# Testing Nanobody Mutations Against a RimJ/RimL Family N-Acetyltransferase

The target is a RimJ/RimL family protein N-acetyltransferase from Saccharothrix.

Target sequence: MEPVDLKADGFVLDQLTAADAPALLAAVDDDAIGQWLSGYRLPDERAALAFIGYRAWQWAADQRCSWVVRDEDGAIAGEVCLRDLDHHDRNALAVCWTAATHRGRGVAVAALTAALRFGFEEVGLHRVGYRHSVANHASRRVAEKCGFTFEGTLRGAELVHGVHHDLLQWSRLATD

Starting nanobody, numbered sequentially along the chain: EVQLVESGGGLVQAGGSLRLSCVASGIIVSKHVLAWYRQPPGNERDWVATIFGGITEYADSVKGRFTVSRDNAKNTLYLQMNSLEPEDTATYYCWDMLDNIWGQGTLVTVSS

Predicted starting complex, target first:
């Protein structure tokens, strides 16, 4: 599918371009992002360009809907994604992160709310899941504020630095 | 667990060829963003080539001489290196962007 830009309460959700590679690299060079999310440890600007190209390819391949979240000045405030698109069961998983410079400003809640609307109304999803480490309290607050329903604990569901960790599983349905 | 294991490095005369292999486990190479990097002796790691979704990209210094490819049945990434120059002497690493995993490297030495 072709990318679609979204608006989200003081933020613009659009697509990364090659010009964003230095700013992307700087934004994901952050211990909090790397602590919770894999695939965001980028060694150089060339890796950032590959990341940008891969996000565009994933849109075209119907694998992942992704947006960079920009503030009113065009600065990168975060990213929001609907990944693991499943056309048969009409479900996906939501993922988001907020840049260190923009934490505590409601970026993730605003961006994820807009992405959920797109997922249900334009993609025709029935279910969007959301998972985070038990220890990730910021992500728990995002799930609660976005109106996700808690479903349970996924025991030992994620391997991080040689240790399996529990995840909390949340969902939203199109009928909620 | 994700693992990447490089092989095929060695000593070669200038103008010669080598093919490096990167055998992956714990991922499906056709579904990942994979890259070759190299670290010349006493220098920083430099990007060489990237492959994803049928797209390949190369550093200017190797374009036309090096070819990145993959064999999905063997879950293996390749780097075919032709017309080797002494400046190509380095330890070569494969890298998986999605998991941020590096191989241990394979040494290529190009003699004049």
């Amino acid at each position: 599918m072709e990318p679609v830009d979204l608006k989200a309460d003081g933020f613009v959700l659009d697509q990364l371009t090659a010009a964003d590679a230095p700013a992307l690299l700087a934004a994901v060079d952050d211990d909090a992002i790397g602590q919770w999310l894999s695939g965001y440890r980028l060694p150089d600007e060339r890796a950032a360009l590959a990341f940008i190209g891969y996000r565009a390819w994933q849109w075209a391949a119907d694998q992942r809907c992704s947006w960079v979240v920009r503030d009113e000045d065009g600065a990168i405030a975060g990213e929001v994604c609907l990944r693991d698109l499943d056309h048969h069961d009409r479900n996906a998983l939501a993922v988001c992160w907020t840049a260190a410079t923009h934490r505590g400003r409601g970026v993730a809640v605003a961006a994820l709310t807009a992405a959920l609307r797109f997922g249900f109304e334009e993609v025709g999803l029935h279910r969007v899941g959301y998972r985070h480490s038990v220890a990730n309290h910021a992500s728990r607050r995002v799930a609660e504020k976005c109106g996700f329903t808690f479903e349970g604990t996924l025991r030992g569901a994620e391997l991080v630095h040689g240790v399996h960790h529990d995840l909390l599983q949340w969902s939203r349905l199109a009928t909620d | 667990e994700v693992q990447l294991v490089e092989s095929g490095g060695g000593l070669v005369q200038a103008g010669g060829s080598l093919r490096l292999s990167c055998v992956a486990s714990g991922i499906i190479v056709s579904k990942h963003v994979l890259a070759w990097y190299r670290q010349p002796p006493g220098n920083e790691r430099d990007w060489v080539a990237t492959i994803f979704g049928g797209i390949t990209e190369y550093a200017d210094s190797v374009k036309g001489r090096f070819t990145v490819s993959r064999d999905n049945a063997k879950n293996t990434l390749y780097l075919q290196m032709n017309s080797l120059e002494p400046e190509d002497t380095a330890t070569y690493y494969c890298w998986d962007m999605l998991d941020n995993i590096w191989g241990q490297g394979t040494l290529v030495t190009v003699s004049s």

Nothing here is measured: the structures are predicted, and each variant's change in binding is read from how favorably a structure prediction model rates its interface.

## L98G

The starting design is the first running best. Its Leu98 sits in CDR3, where its backbone pairs by hydrogen bonding with the backbone of the target's Gly39 and its side chain rests against the target's Tyr54. The mutation to glycine removes that side chain.

The variant ranks worse, so Leu98 stays. The backbone pairing with Gly39 survives, and the binder's Met97 picks up a contact with the target's Ala50, but nothing at position 98 now covers Tyr54. The lost hydrophobic contact probably outweighs the gain.

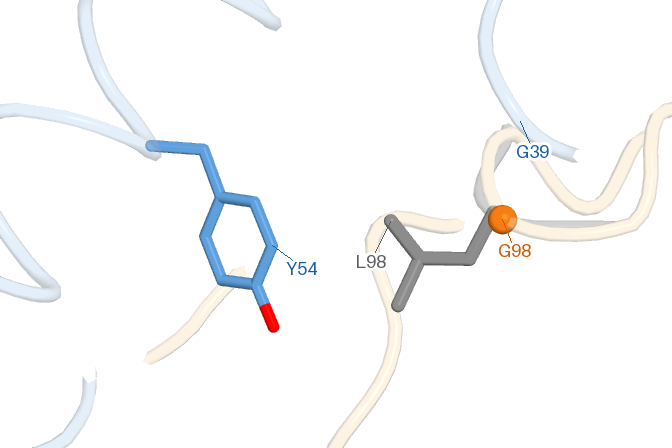
Close-up of L98G, with the old side chain gray, the new residue orange and the target's Gly39 and Tyr54 blue. Here and below, any dashes link polar atoms that lie close in one sampled model; the discussion ignores those that don't recur across predictions.

## F52V

Phe52, in CDR2, lies against the target's Gly53, Tyr54 and Trp57, two of which are aromatic. Valine keeps the position hydrophobic but is smaller and has no ring.

This variant ranks far worse, and the running best is unchanged. The model no longer settles on a trustworthy placement for the binder, so there are no new contacts to interpret. A likely reason is that valine is too small to replace the broad aromatic surface of phenylalanine.

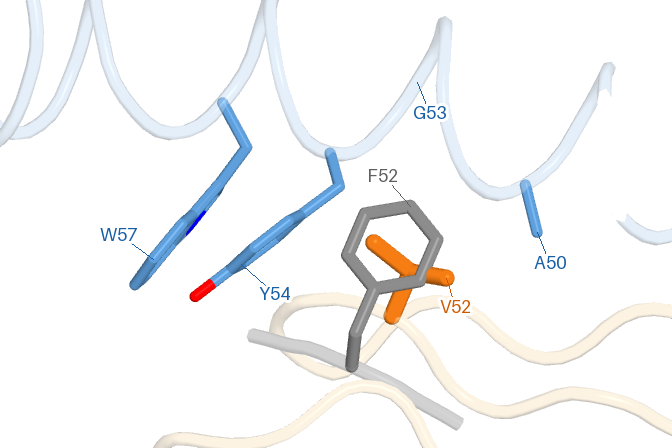
Close-up of F52V, showing the target's Ala50, Gly53, Tyr54 and Trp57.

## F52T

The same CDR2 residue, Phe52, now becomes threonine. Threonine is close to valine in size but carries a hydroxyl group, so it tests a small, partly polar side chain against the target's Gly53, Tyr54 and Trp57.

It also ranks far worse, and Phe52 is kept. Once more the predicted complex is too uncertain to read contacts from. Like valine, threonine lacks both the bulk and the ring, which probably matters more here than its added polarity.

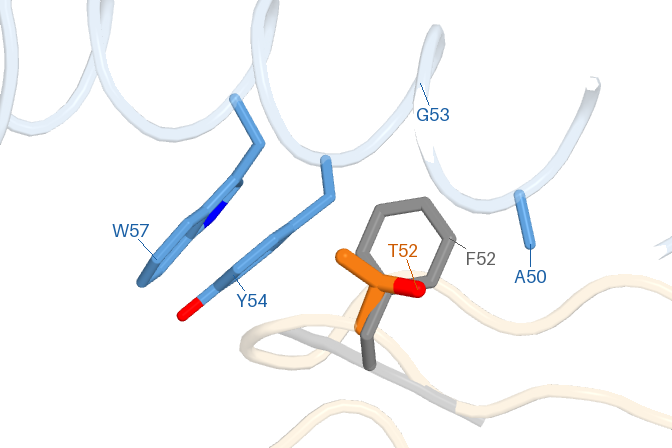
Close-up of F52T, showing the target's Ala50, Gly53, Tyr54 and Trp57.

## G53M

Gly53 of the binder, next along CDR2, has no side chain and makes only marginal contact with the target's Trp57. Methionine would place a long, flexible, hydrophobic side chain near that tryptophan.

The variant ranks far worse and is dropped. No dependable binding mode is predicted, so the expected contact with Trp57 cannot be confirmed. The added bulk may not fit where glycine did.

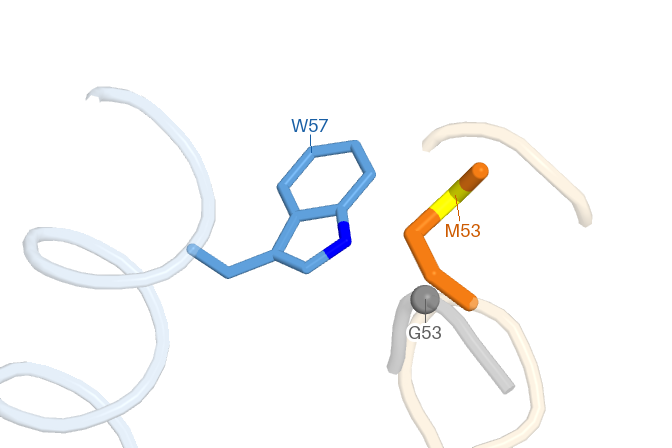
Close-up of G53M, showing the target's Trp57.

## G53E

Here the binder's Gly53 becomes glutamate, which brings both length and a negative charge to the spot beside the target's Trp57.

It ranks far worse, leaving the running best as it was. The binder's placement is again unreliable. Size may be part of the problem, as it may be for methionine, and a charge beside a largely hydrophobic tryptophan offers little obvious compensation.

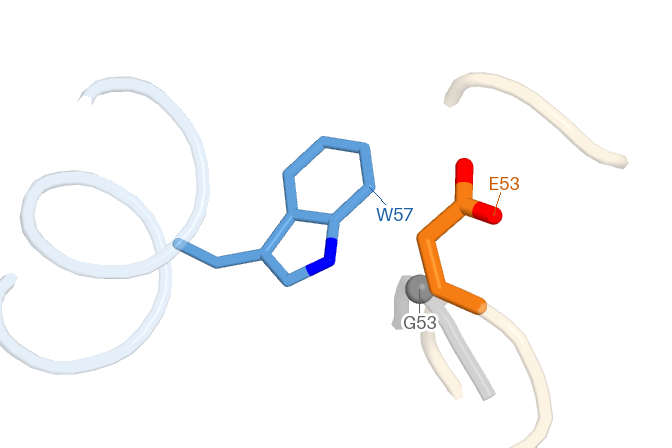
Close-up of G53E, showing the target's Trp57.

## V33I

Val33 sits in CDR1 and packs against the target's Tyr54. Isoleucine has the same branched, hydrophobic character and is larger by a single carbon.

Despite that similarity, the variant ranks far worse, and Val33 remains. The model gives no reliable pose, so the contacts do not explain the result. Tight space around Val33 is one possibility, but it is only a guess.

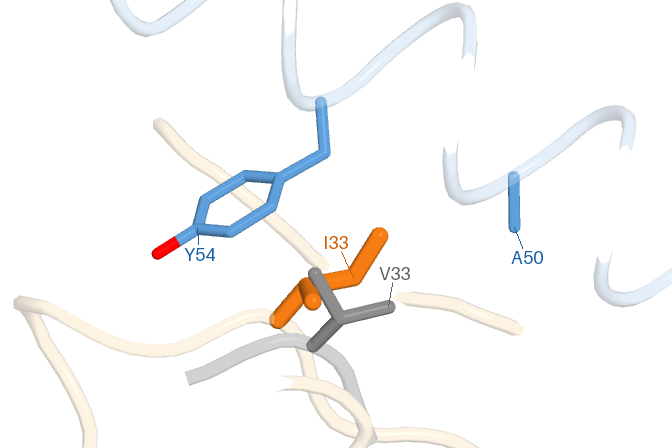
Close-up of V33I, showing the target's Ala50 and Tyr54.

## N100F

Asn100, near the end of CDR3, packs against the target's Arg41. Phenylalanine swaps this compact polar side chain for a large aromatic one.

The variant ranks far worse, and asparagine is retained. With the docking no longer predicted confidently, there is no new interface to compare. A bulky, nonpolar ring is probably a poor substitute for a small polar group beside a charged arginine.

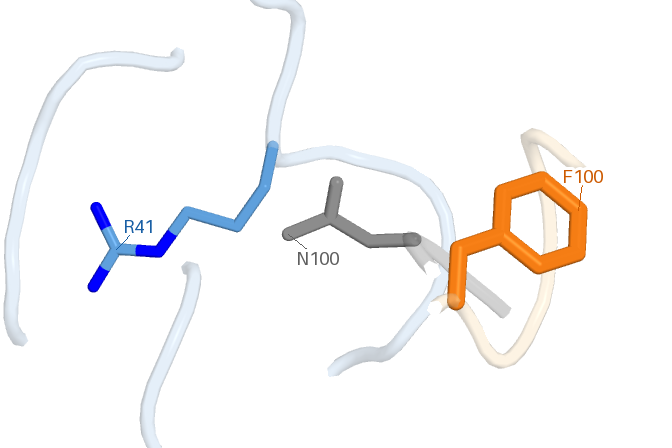
N100F laid onto the earlier design's pose, showing the target's Arg41.

## M97F

Met97, in CDR3, packs against the target's Leu42 and Phe51. Phenylalanine is also hydrophobic, but it replaces a flexible chain with a rigid ring.

It ranks far worse, so Met97 stays in place. The prediction does not commit to one arrangement of the complex. Since hydrophobicity is preserved, the difference in shape is the likelier cause.

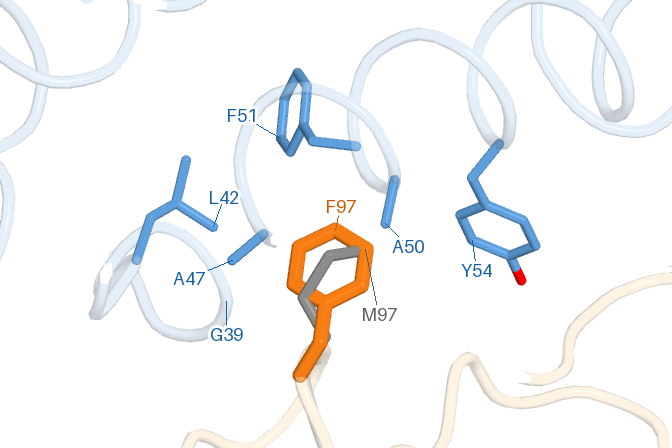
Close-up of M97F, showing the target's Gly39, Leu42, Ala47, Ala50, Phe51 and Tyr54.

## F52Y

Position 52 in CDR2 is tested with tyrosine. This keeps the aromatic ring that phenylalanine lays against the target's Gly53, Tyr54 and Trp57, and adds a hydroxyl group.

The variant ranks better and becomes the new running best. Tyr52 touches the same three target residues as Phe52 did, so the contacts alone do not account for the gain. The hydroxyl may suit a partly exposed interface, though no new hydrogen bond is seen.

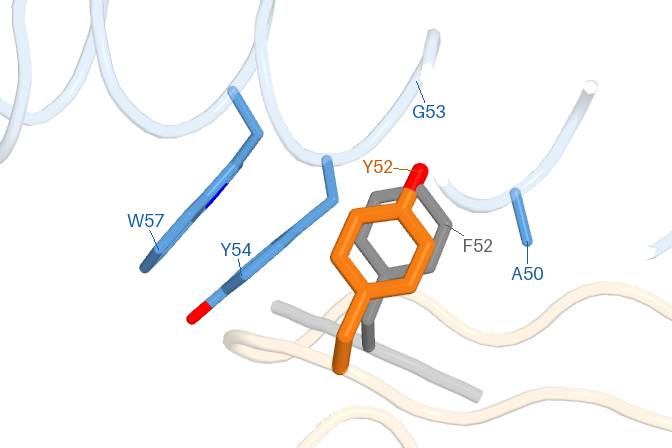
Close-up of F52Y, showing the target's Ala50, Gly53, Tyr54 and Trp57.

## D99Q

The running best now carries Tyr52. Its Asp99, in CDR3, has no steady contact with the target. Glutamine removes the negative charge, lengthens the side chain and can both donate and accept hydrogen bonds.

This variant ranks better, and glutamine is carried forward. The Gln99 side chain hydrogen-bonds to the backbone of the target's Leu159, His161 and Gly162 and packs on Leu159, while its own backbone hydrogen-bonds to His161. Nearby, the binder's Met97 now also packs on the target's Ala50, and the backbone of Leu98 gains a hydrogen bond to Ser38. A longer, neutral, polar side chain probably suits this stretch of exposed backbone.

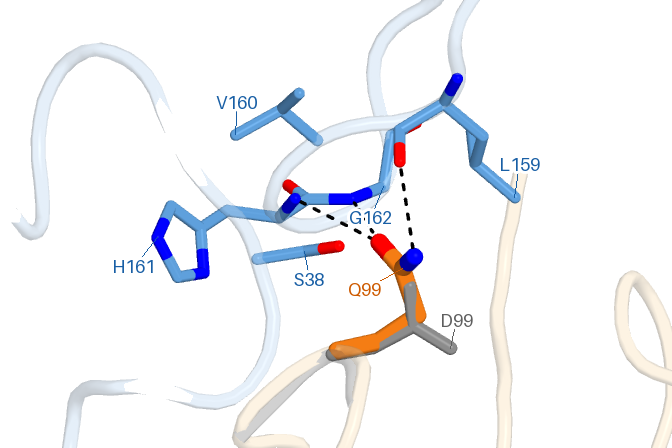
Close-up of D99Q, showing the target's Ser38, Leu159, Val160, His161 and Gly162.

## M97G

In the running best, with Tyr52 and Gln99, Met97 reaches the target's Leu42, Ala50 and Phe51. Glycine takes its whole side chain away.

The result ranks far worse, and methionine is kept. Gly97 only grazes the target's Gly39, leaving the hydrophobic contacts unfilled. A new hydrogen bond from the backbone of the binder's Lys31 to the target's Tyr54 evidently does not make up for them.

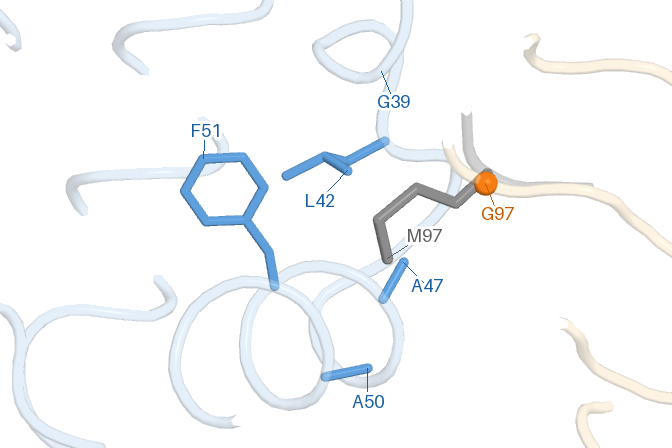
Close-up of M97G, showing the target's Gly39, Leu42, Ala47, Ala50 and Phe51.

## G53V

The binder's Gly53 still makes only slight contact with the target's Trp57. Valine offers a compact hydrophobic side chain, shorter than methionine and without glutamate's charge.

The variant ranks worse, though not drastically so, and Gly53 stays. Val53 does pack on Trp57, so the added contact does not translate into a better prediction. The contacts do not show why; a cost in fit or in loop flexibility is possible.

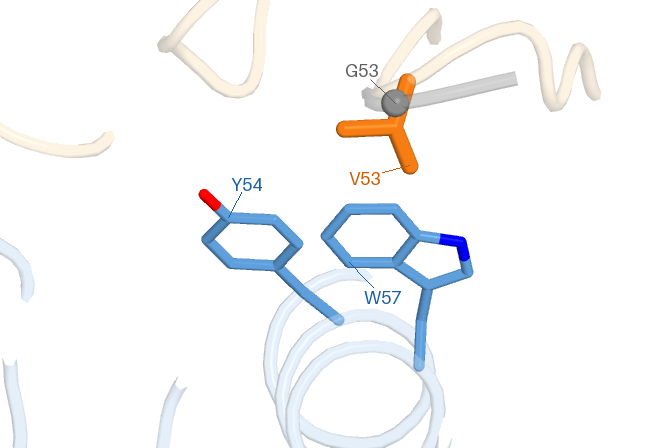
Close-up of G53V, showing the target's Tyr54 and Trp57.

## E57P

Glu57, toward the end of CDR2, has no steady contact with the target. Proline removes its charge and stiffens the backbone.

The ranking is essentially unchanged, so the mutation is not adopted. Pro57 also makes no steady contact, although the binder's Thr50 now packs on the target's Ala50. A neutral result is plausible for a residue that does not take part directly in the interface.

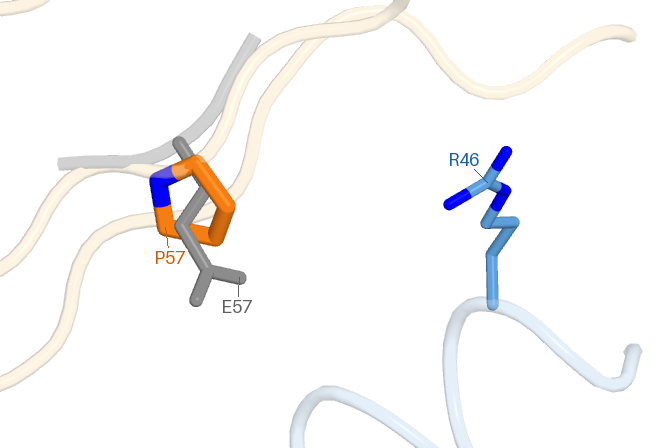
Close-up of E57P, showing the target's Arg46.

## M97K

Met97 packs on the target's Leu42, Ala50 and Phe51. Lysine is similarly long and flexible, but ends in a positive charge.

It ranks far worse, and the running best stands. The model finds no dependable pose. Length and flexibility are largely preserved, so the likely culprit is the charge, which is costly to place among hydrophobic residues.

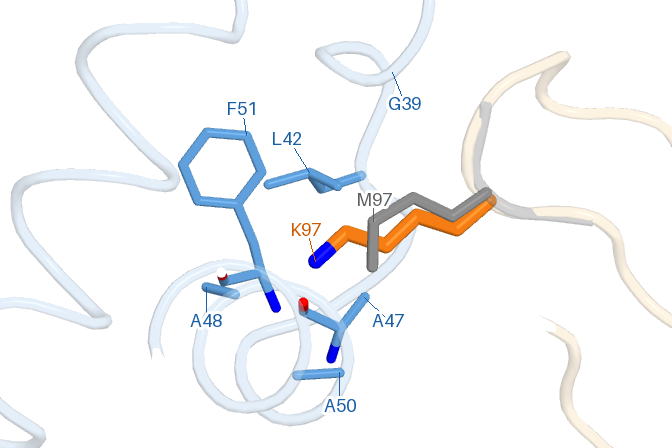
M97K laid onto the earlier design's pose, showing the target's Gly39, Leu42, Ala47, Ala48, Ala50 and Phe51.

## N100D

Asn100 in CDR3 packs on the target's Arg41. Aspartate has nearly the same size and shape, but carries a negative charge.

The variant ranks better and becomes the running best. Asp100 still packs on Arg41, with no additional contact predicted. Attraction between the opposite charges is a reasonable explanation for the gain.

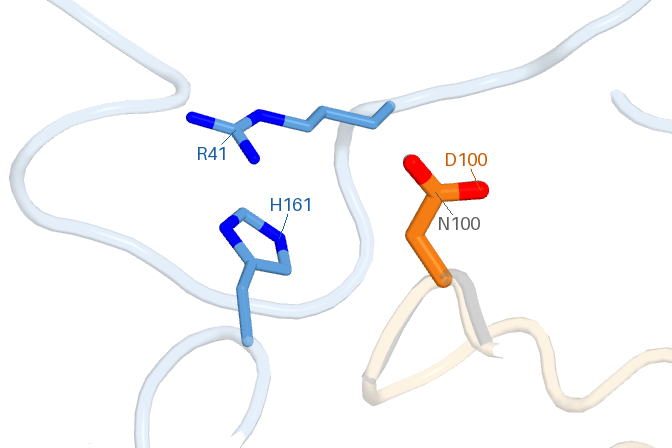
Close-up of N100D, showing the target's Arg41 and His161.

## M97I

With Tyr52, Gln99 and Asp100 in place, Met97 still packs on the target's Leu42, Ala50 and Phe51. Isoleucine is hydrophobic too, but shorter and branched close to the backbone.

It ranks far worse, and Met97 is retained. Ile97 makes only faint contact with the target's Arg41, Leu42, Ala47 and Ala50. Elsewhere, the binder's Val2 loses its packing on Leu159, Tyr37 its packing on Asp44, and the backbone of Leu98 its hydrogen bond to Ser38. The shorter, branched shape probably cannot fill the space that methionine does.

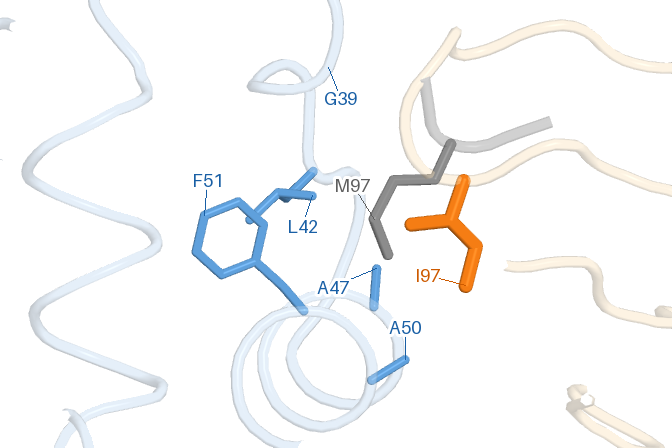
Close-up of M97I, showing the target's Gly39, Leu42, Ala47, Ala50 and Phe51.

## The final design

The overall best is the variant F52Y + D99Q + N100D, which ranks far better than the starting design and has a confidently predicted interface.

Final nanobody sequence: EVQLVESGGGLVQAGGSLRLSCVASGIIVSKHVLAWYRQPPGNERDWVATIYGGITEYADSVKGRFTVSRDNAKNTLYLQMNSLEPEDTATYYCWDMLQDIWGQGTLVTVSS

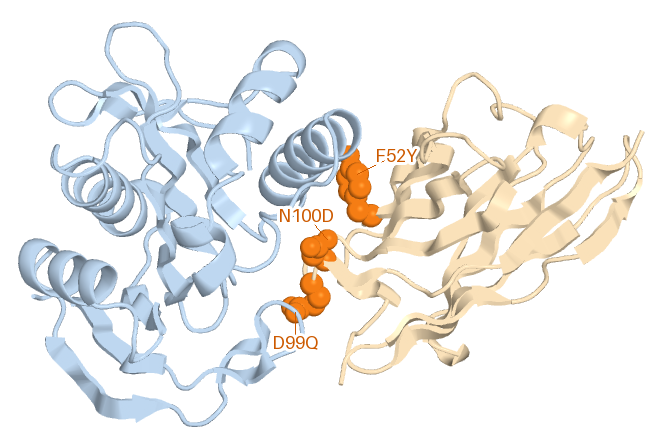
The whole final complex, with the target pale blue, the binder pale orange and the side chains that differ from the start shown as orange spheres.

## What this target wants from a binder

The predictions favor an aromatic side chain at binder position 52, set against the target's Gly53, Tyr54 and Trp57. Tyrosine ranks above phenylalanine, while the small side chains of valine and threonine fare badly. Next door, position 53 is best left as glycine: methionine, glutamate and valine all rank lower, even though valine gains contact with Trp57.

In CDR3, methionine at position 97 serves the hydrophobic patch formed by the target's Leu42, Ala50 and Phe51. Glycine, phenylalanine, lysine and isoleucine all rank far worse, which suggests a need for a side chain that is long, flexible and uncharged. Leu98 is worth keeping for its contact with Tyr54, alongside its backbone pairing with Gly39.

The neighboring positions favor polar chemistry. Glutamine at 99 can reach the target's backbone at Leu159, His161 and Gly162, and a small, negatively charged aspartate at 100 suits Arg41, where a large aromatic does not.

Val33 is best left alone, since even the slight enlargement to isoleucine is predicted to be costly, for reasons that remain unclear. Position 57 appears to matter little, judging by the one mutation tried there. The broader lesson is to match side chains to their surroundings: an extra contact does not guarantee a better predicted interface, and a better one can appear with no new contact at all.